# Designing a minibinder against a Peptoniphilus acetyltransferase

The target was [ribosomal protein bS18]-alanine N-acetyltransferase from Peptoniphilus.

Target sequence: MKKITRIANKKDVDAIYEIEVENFEFPWSKNSIENAIVKDDLQDIIITEVDRKIVGYISYMIVFDEIHIANVAVKSEFRGQKISLDLFDFLTKMADEKKLKITLEVEEKNKIAFNLYRKYNFKILGKRNDYYGIDRDAYIMWRE

Starting binder: MRELPGKEGRQLDIAVRAVLRRLSGDEVERFYEAAERVYEKFRQSPPDDPAVQAEREKLVALGKRLAQ

Computed backbone of the complex, before any changes:
């Protein structure tokens, strides 16, 4: 099994869209995914391949010295294979090399995601009440 | 400013909030006025319209100049 984590290019758009549709009620359009990869200087997408199949991604935007994570998603059949670790290893290494901070929002009740972010030294610095709906609060987490 | 629907609107919100944290005084008011005009363009256009995405990039560039 060969795993590769890299920056996306425009030929990856269809595969990323497939993962978006599987994971989100309101997925990005293919045009928006392509813009994030090719045209928008502030945005980019990291993907992980397993045997040349794209199985997960992180989409993000860089503003100033801050990486703002927009989405993290893994194909359902590849969950439990530590794909999110490959993605975050790449992202945090890139962030450290470029001296960038990372921030995200995570639902308070999403313990699996929260524990992953704690593993990568994210800390809670704030909370937004009802961010995801009534009684669905978000932690604001930052990694230095 | 009202939140825009969809993930493209979230990208604008992220960019605007990141800039606002770095500004103070009169720069906040100037940036806020520019941001409101971009929000209106987003509301009136398809969310993935390249011209509207370009406006977000220009808005961030303005914010960076004001934060210097």
């Amino acid at each position: 099994m060969k795993k590769i984590t890299r920056i996306a290019n425009k030929k990856d758009v269809d595969a990323i869209y497939e993962i978006e549709v599987e994971n989100f009620e309101f997925p990005w359009s293919k045009n928006s995914i392509e813009n994030a990869i090719v045209k928008d200087d502030l945005q980019d997408i990291i993907i992980t391949e397993v045997d040349r199949k794209i199985v997960g991604y992180i989409s993000y935007m860089i503003v100033f010295d801050e990486i703002h994570i927009a989405n993290v998603a893994v194909k359902s059949e590849f969950r439990g294979q530590k794909i999110s670790l490959d993605l975050f290893d790449f992202l945090t290494k890139m962030a450290d090399e470029k001296k960038l901070k990372i921030t995200l929002e995570v639902e308070e009740k999403n313990k699996i995601a929260f524990n992953l972010y704690r593993k990568y030294n994210f800390k809670i610095l704030g909370k937004r009440n009802d961010y995801y709906g009534i009684d669905r609060d978000a932690y604001i987490m930052w990694r230095e | 400013m009202r939140e825009l629907p969809g993930k493209e609107g979230r990208q604008l919100d992220i960019a605007v909030r990141a800039v606002l944290r770095r500004l103070s005084g009169d720069e906040v008011e100037r940036f806020y006025e520019a941001a409101e005009r971009v929000y209106e363009k987003f509301r009136q256009s398809p969310p993935d319209d390249p011209a509207v995405q370009a406006e977000r990039e220009k808005l961030v560039a303005l914010g960076k100049r004001l934060a210097q």

All structures and binding outcomes here came from computation, and none was measured.

## Helix 3 at the target's D40 and D41

One would expect the E57→Q mutant to bind more tightly than the starting design. Binder E57, on helix 3, had hydrogen-bonded to the backbone of target D41, but held its negative charge close to both D40 and D41. Glutamine still rested against D40 and hydrogen-bonded to it, so relief of repulsion probably explained the gain. This mutant became the template, the design on which further changes were made.

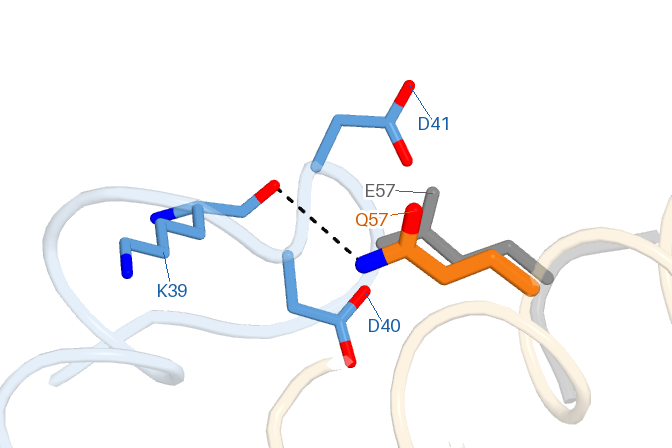
E57→Q beside target K39, D40 and D41, with the old side chain in gray, the new one in orange and target residues in blue. In every panel, a dashed line is a polar contact in that particular model; the text counts only contacts that most of the models share.

## The charged side chains of helix 1

In this binder, K7→S made little difference to predicted binding. The lysine had formed a salt bridge with target E20 and leaned on F24, W28 and N71. Serine kept only W28, while binder I14 picked up target A70. Apparently the salt bridge was dispensable, but with nothing gained, the template kept K7.

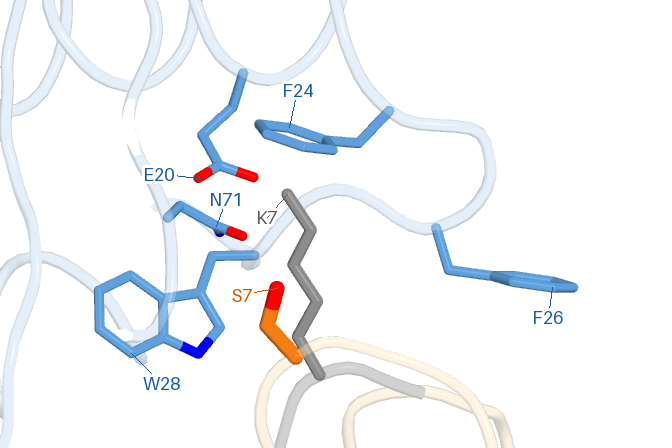
K7→S among target E20, F24, F26, W28 and N71.

For the binder carrying R22→S/D48→A, predicted association was strongly disfavored relative to the template. Binder R22 had lain against target F64 and paired with D65 and E66, while D48, in a binder loop, had hydrogen-bonded to target S29 and touched N31. The mutant could not be placed reliably on the target. Losing those polar contacts was a plausible cause, though neither change could be blamed separately.

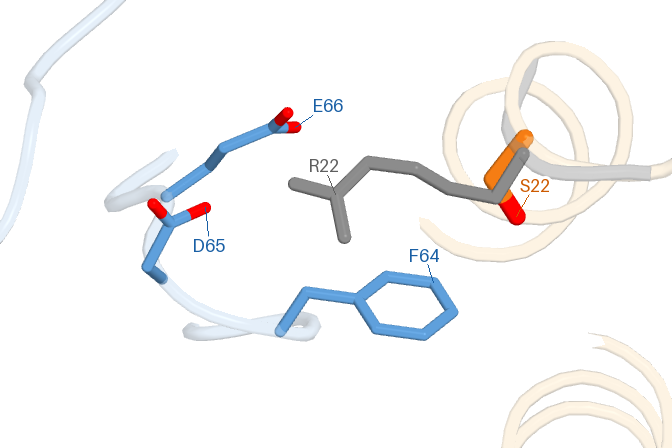
R22→S near target F64, D65 and E66, with the mutant superimposed on the template's pose.

According to the structural model, E8→Q/R22→M decreased binding, and no dependable bound arrangement emerged. Glutamine could in principle preserve the hydrogen bond from binder E8 to target S32, and methionine could cover target F64, but it could not replace arginine's salt bridges. Both changes removed a charge, so their shares of the loss remained unclear.

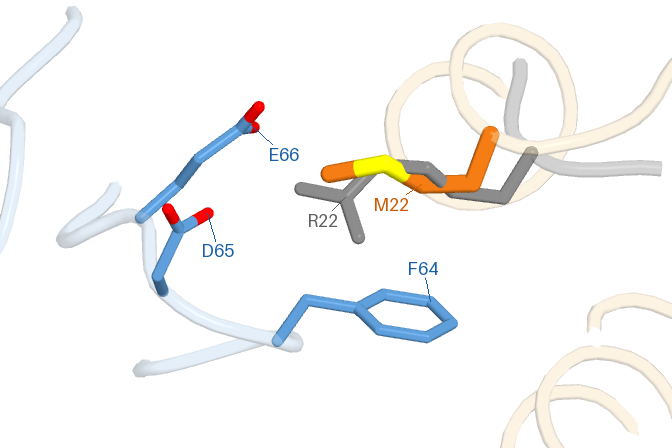
R22→M beside target F64, D65 and E66.

The R21→H mutant was expected to bind more weakly than the template. Binder R21 had paired with target E66 and rested on W142, whereas histidine held no lasting contact. Binder R10 also lost its hydrogen bond to the backbone of target A70. Shorter and mostly neutral, histidine probably lacked the reach and charge for this site, and new packing by binder I14 and A18 did not compensate.

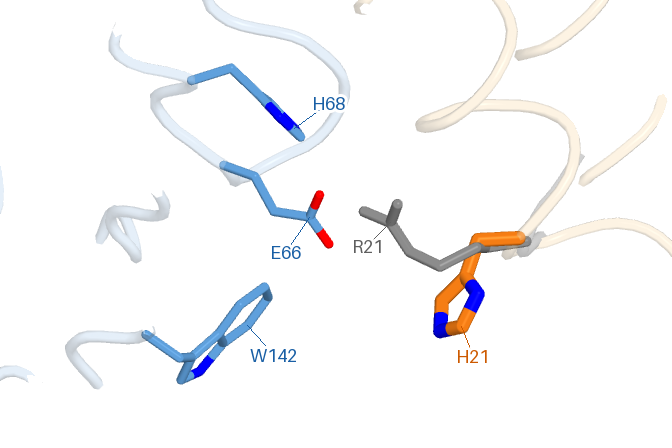
R21→H with target E66, H68 and W142.

In this binder, E8→Y sharply reduced predicted binding. The glutamate that had hydrogen-bonded to target S32 gave way to a bulky ring, and the binder's position became uncertain. This single change suggested that a modest-looking polar contact could matter a great deal.

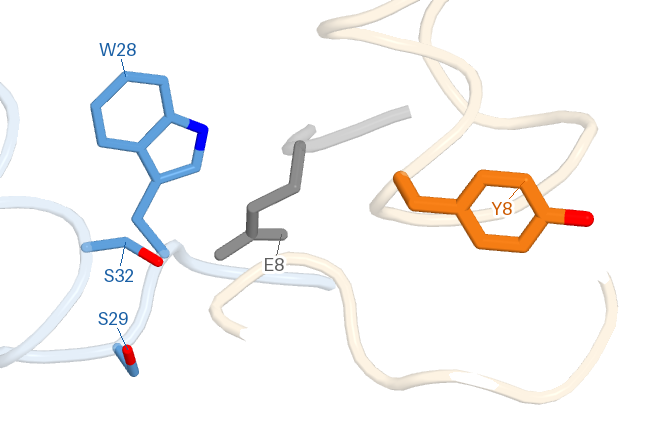
E8→Y next to target W28, S29 and S32.

With R21→D, modelled association was far less favorable than for the template. There was no trustworthy complex to inspect, but aspartate would have put a negative charge near target E66, where arginine had supplied a positive one. That could explain why it fared worse than histidine.

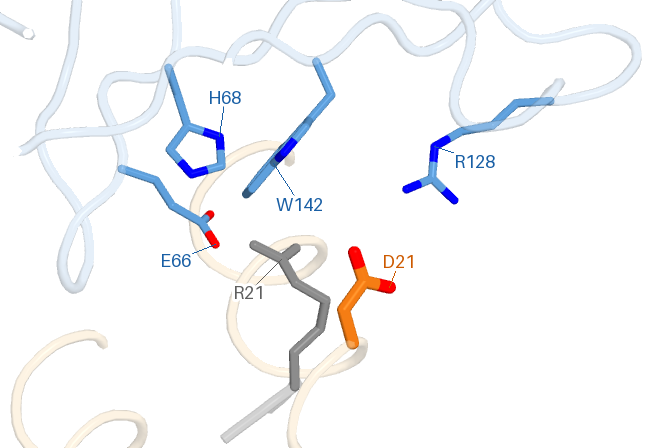
R21→D with target E66, H68, R128 and W142.

## Along the target's S32–N35 helix and around F64

The structural model indicated that Q53→Y left binding essentially unaffected. Binder Q53, on helix 3, had only grazed target N35, and tyrosine settled against both N35 and D40. Meanwhile, binder E8 and Q57 lost their packing against target S32 and D40, respectively. The gains and losses may have cancelled, and the change was not kept.

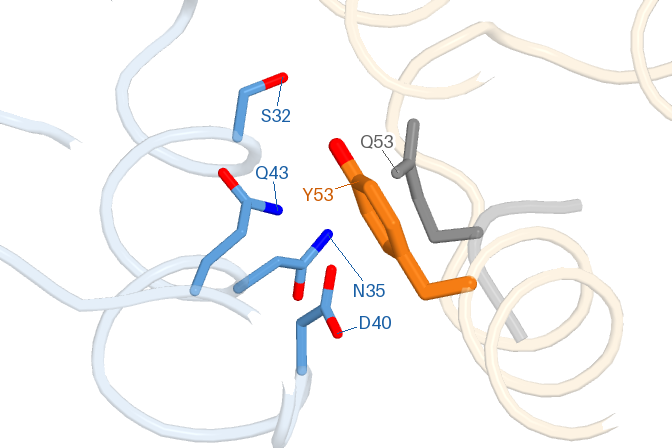
Q53→Y among target S32, N35, D40 and Q43.

One would expect the E8→M mutant to bind much more weakly than the template. Like tyrosine at this position, methionine left the binding geometry unresolved. Since it is flexible and fairly close to glutamate in size, bulk alone seemed a poor explanation. Loss of the carboxylate that bonded to target S32 fitted both results.

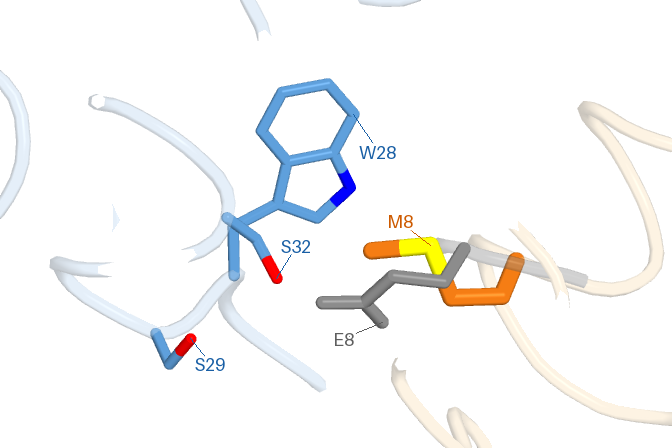
E8→M next to target W28, S29 and S32.

In this binder, V19→L greatly reduced computed binding. Binder V19, on helix 1, had sat against target F64, and the mutant found no convincing placement. Both side chains are hydrophobic, so the likely issue was shape: the longer leucine may have crowded either that ring or the binder's own helices.

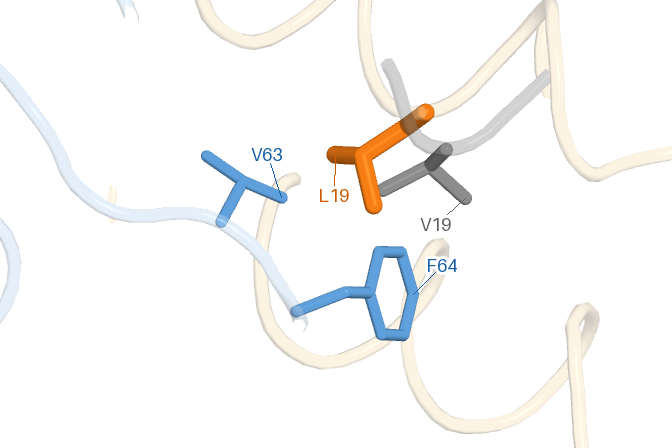
V19→L beside target V63 and F64.

For the binder carrying Q53→S/R56→M, predicted association was strongly favored over the template. Binder S53 hydrogen-bonded to target N35 and D40, where glutamine had hardly made contact. Nearby on helix 3, M56 gave up arginine's salt bridge to target D40, kept its contact with M61 and added L42. Binder I14 and A15 also reached target M61, although K7, E8 and Q11 each lost some packing.

Serine may have taken over the polar role at target D40 while methionine suited the adjoining hydrophobic patch, but neither change was tested alone. Both were carried forward in the new template.

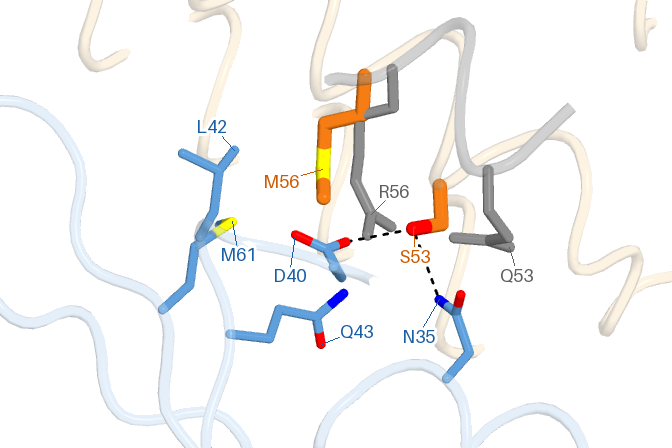
Q53→S/R56→M with target N35, D40, L42, Q43 and M61.

According to the model, K7→L/V19→L greatly decreased binding. Binder L7 lost the salt bridge to target E20 and lay against W28 and S32, while L19 still touched target F64. On helix 3, binder S53 lost its bond to target N35, and Q57 lost contacts with D40 and D41. V19→L was the stronger suspect, having been damaging alone, though a cost from K7→L could not be excluded.

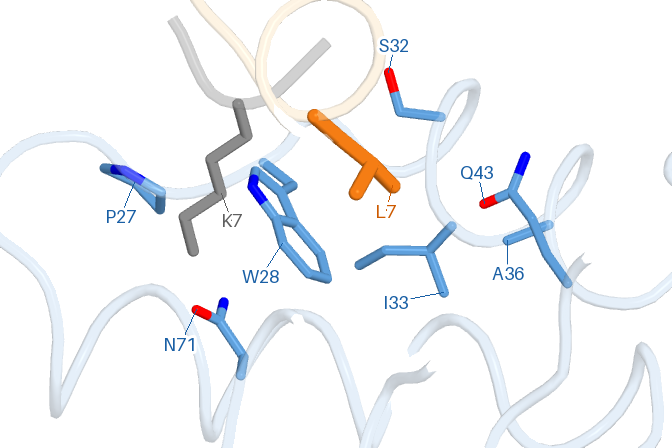
K7→L near target W28, S32, Q43 and N71.

The R22→D/S53→H mutant was expected to bind far more weakly than the template, and it had no well-defined position on the target. Aspartate would have faced the acidic target pair D65 and E66 in place of arginine's salt bridges. Histidine might not have fitted where serine bonded to target N35 and D40. Either or both could have caused the loss.

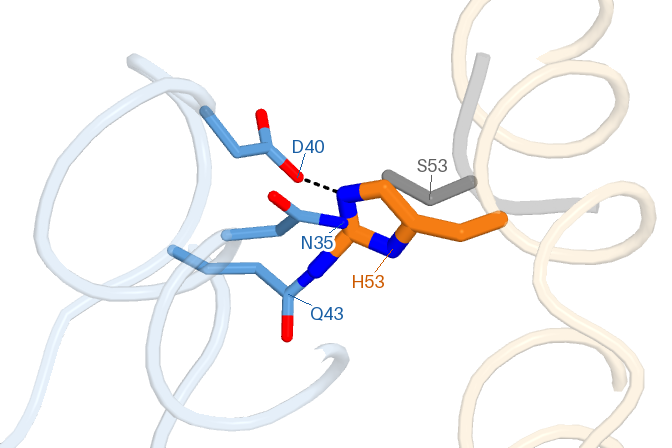
S53→H beside target N35, D40 and Q43.

## Helix 1 across the target's W28, M61 and V63

In this binder, E8→D/A18→V did not appreciably alter predicted binding. Binder D8 kept the hydrogen bond to target S32 and added one to W28, consistent with a preference for a carboxylate there. Binder V18 touched target V63 as alanine had, while R21 lost contact with target W142. The pair was tolerated but not adopted.

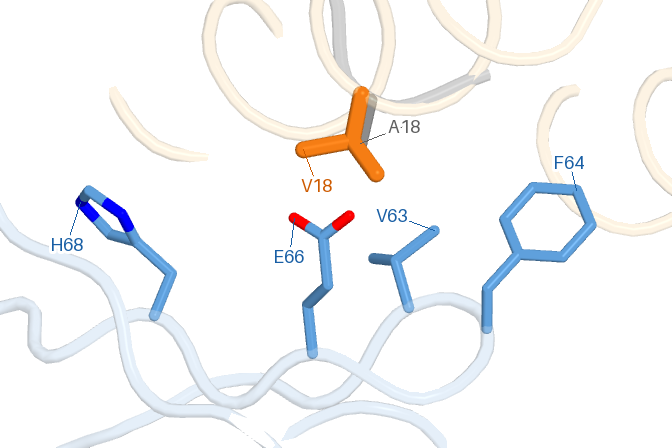
A18→V with target V63, F64, E66 and H68.

For the binder carrying E8→Y, now made on the template containing S53 and M56, modelled association was again disfavored. This time the tyrosine could be located, lying against target S32 without glutamate's hydrogen bond. The penalty was smaller than before, but packing apparently did not substitute for the polar interaction.

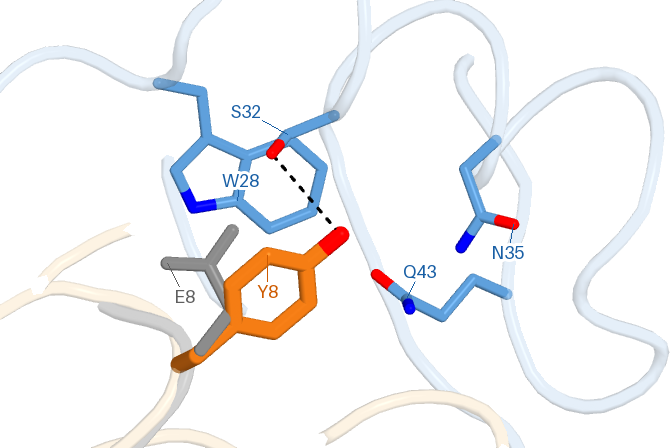
E8→Y among target W28, S32, N35 and Q43.

In the structural model, E8→A/R10→L decreased binding. Binder A8 lost the bond to target S32 and merely brushed W28. Binder R10 had only skimmed target Y131 in this template, and leucine made no persistent contact. The result matched the other losses of the position 8 carboxylate, although removing arginine may have contributed.

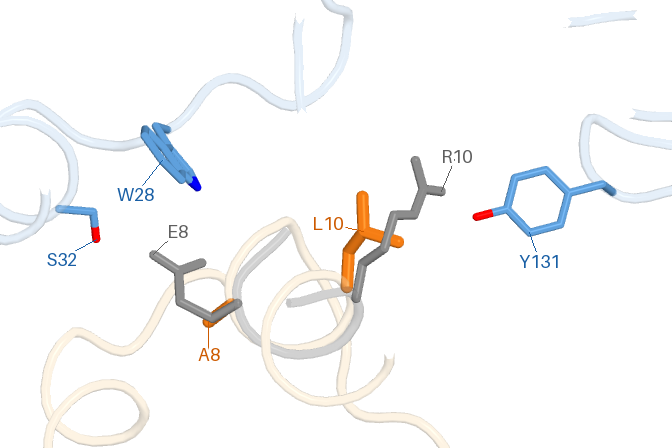
E8→A/R10→L near target W28, S32 and Y131.

One would expect the Q11→L mutant to bind more tightly than the template. Binder Q11 had hydrogen-bonded to target Q43 and touched M61. Leucine surrendered that bond and nestled against both W28 and M61, while binder D48 regained its hydrogen bond to target S29. Covering these hydrophobic side chains was probably worth more than the lost bond. This mutant became the template.

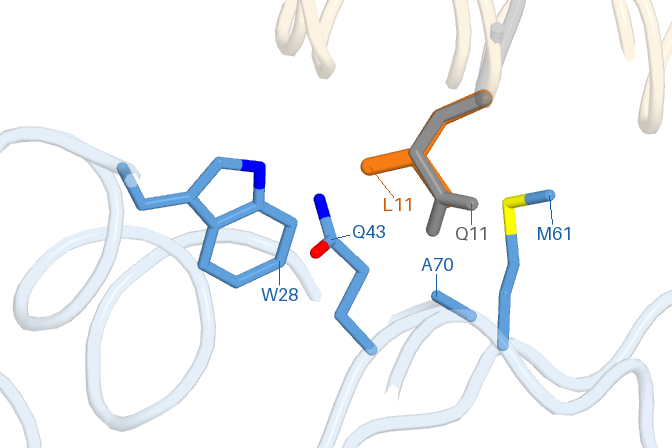
Q11→L with target W28, Q43, M61 and A70.

In this binder, A15→F severely reduced predicted binding. Alanine had sat against target M61, whereas phenylalanine reached L42 and V63 instead. Binder I14 lost target M61 and S53 lost its bond to target N35, and a new salt bridge from binder K64 to target D41 did not make up for it. The ring was probably too large for this closely packed spot, so the template kept A15.

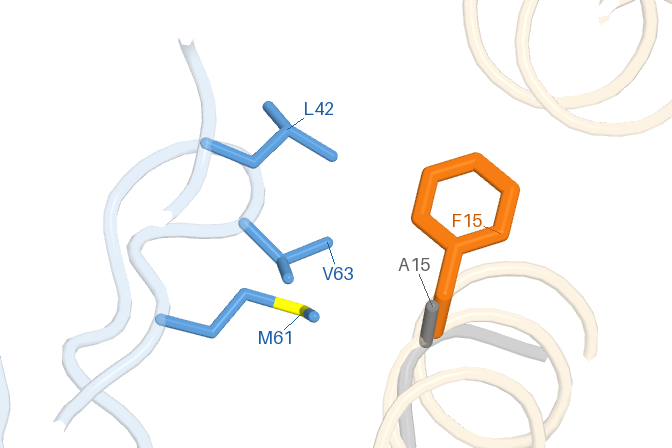
A15→F beside target L42, M61 and V63.

## The interface as a whole

The best design carried Q11→L/Q53→S/R56→M/E57→Q. It was predicted to bind far better than the starting binder, with a confidently modelled interface.

Final binder: MRELPGKEGRLLDIAVRAVLRRLSGDEVERFYEAAERVYEKFRQSPPDDPAVSAEMQKLVALGKRLAQ

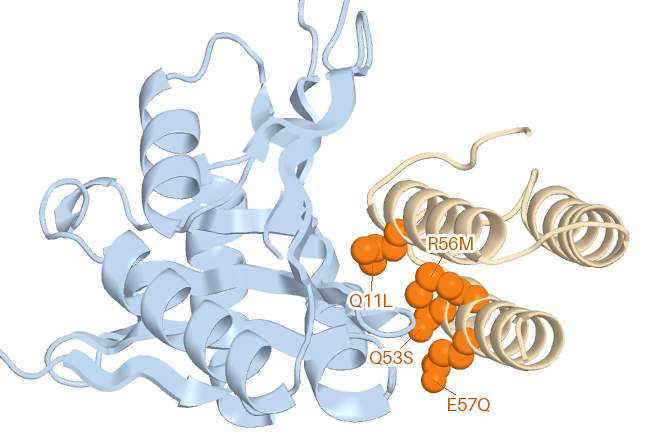
The final complex, with the target in pale blue, the binder in pale orange and side chains that differ from the start as orange spheres.

The predictions favored a hydrophobic center built around target M61, covered by binder L11, I14, A15 and M56, with L11 also reaching target W28. Binder A18, V19 and V60 extended this surface over target L42, V63 and F64. Fit seemed to matter more than added bulk, favoring alanine over phenylalanine at binder position 15 and valine over leucine at 19.

Around that center, the predictions favored arginines at binder positions 21 and 22 facing the target's acidic D65–E66 stretch, although only position 21 was tested alone. Binder position 8 did best with a carboxylate bonding to target S32, while position 7 tolerated serine. Near target D40 and D41, the preference was for neutral hydrogen-bonding residues: binder Q57, and S53 in combination with M56. The things to avoid were acids facing either acidic patch, hydrophobic replacements at binder position 8, and larger side chains at 15 or 19.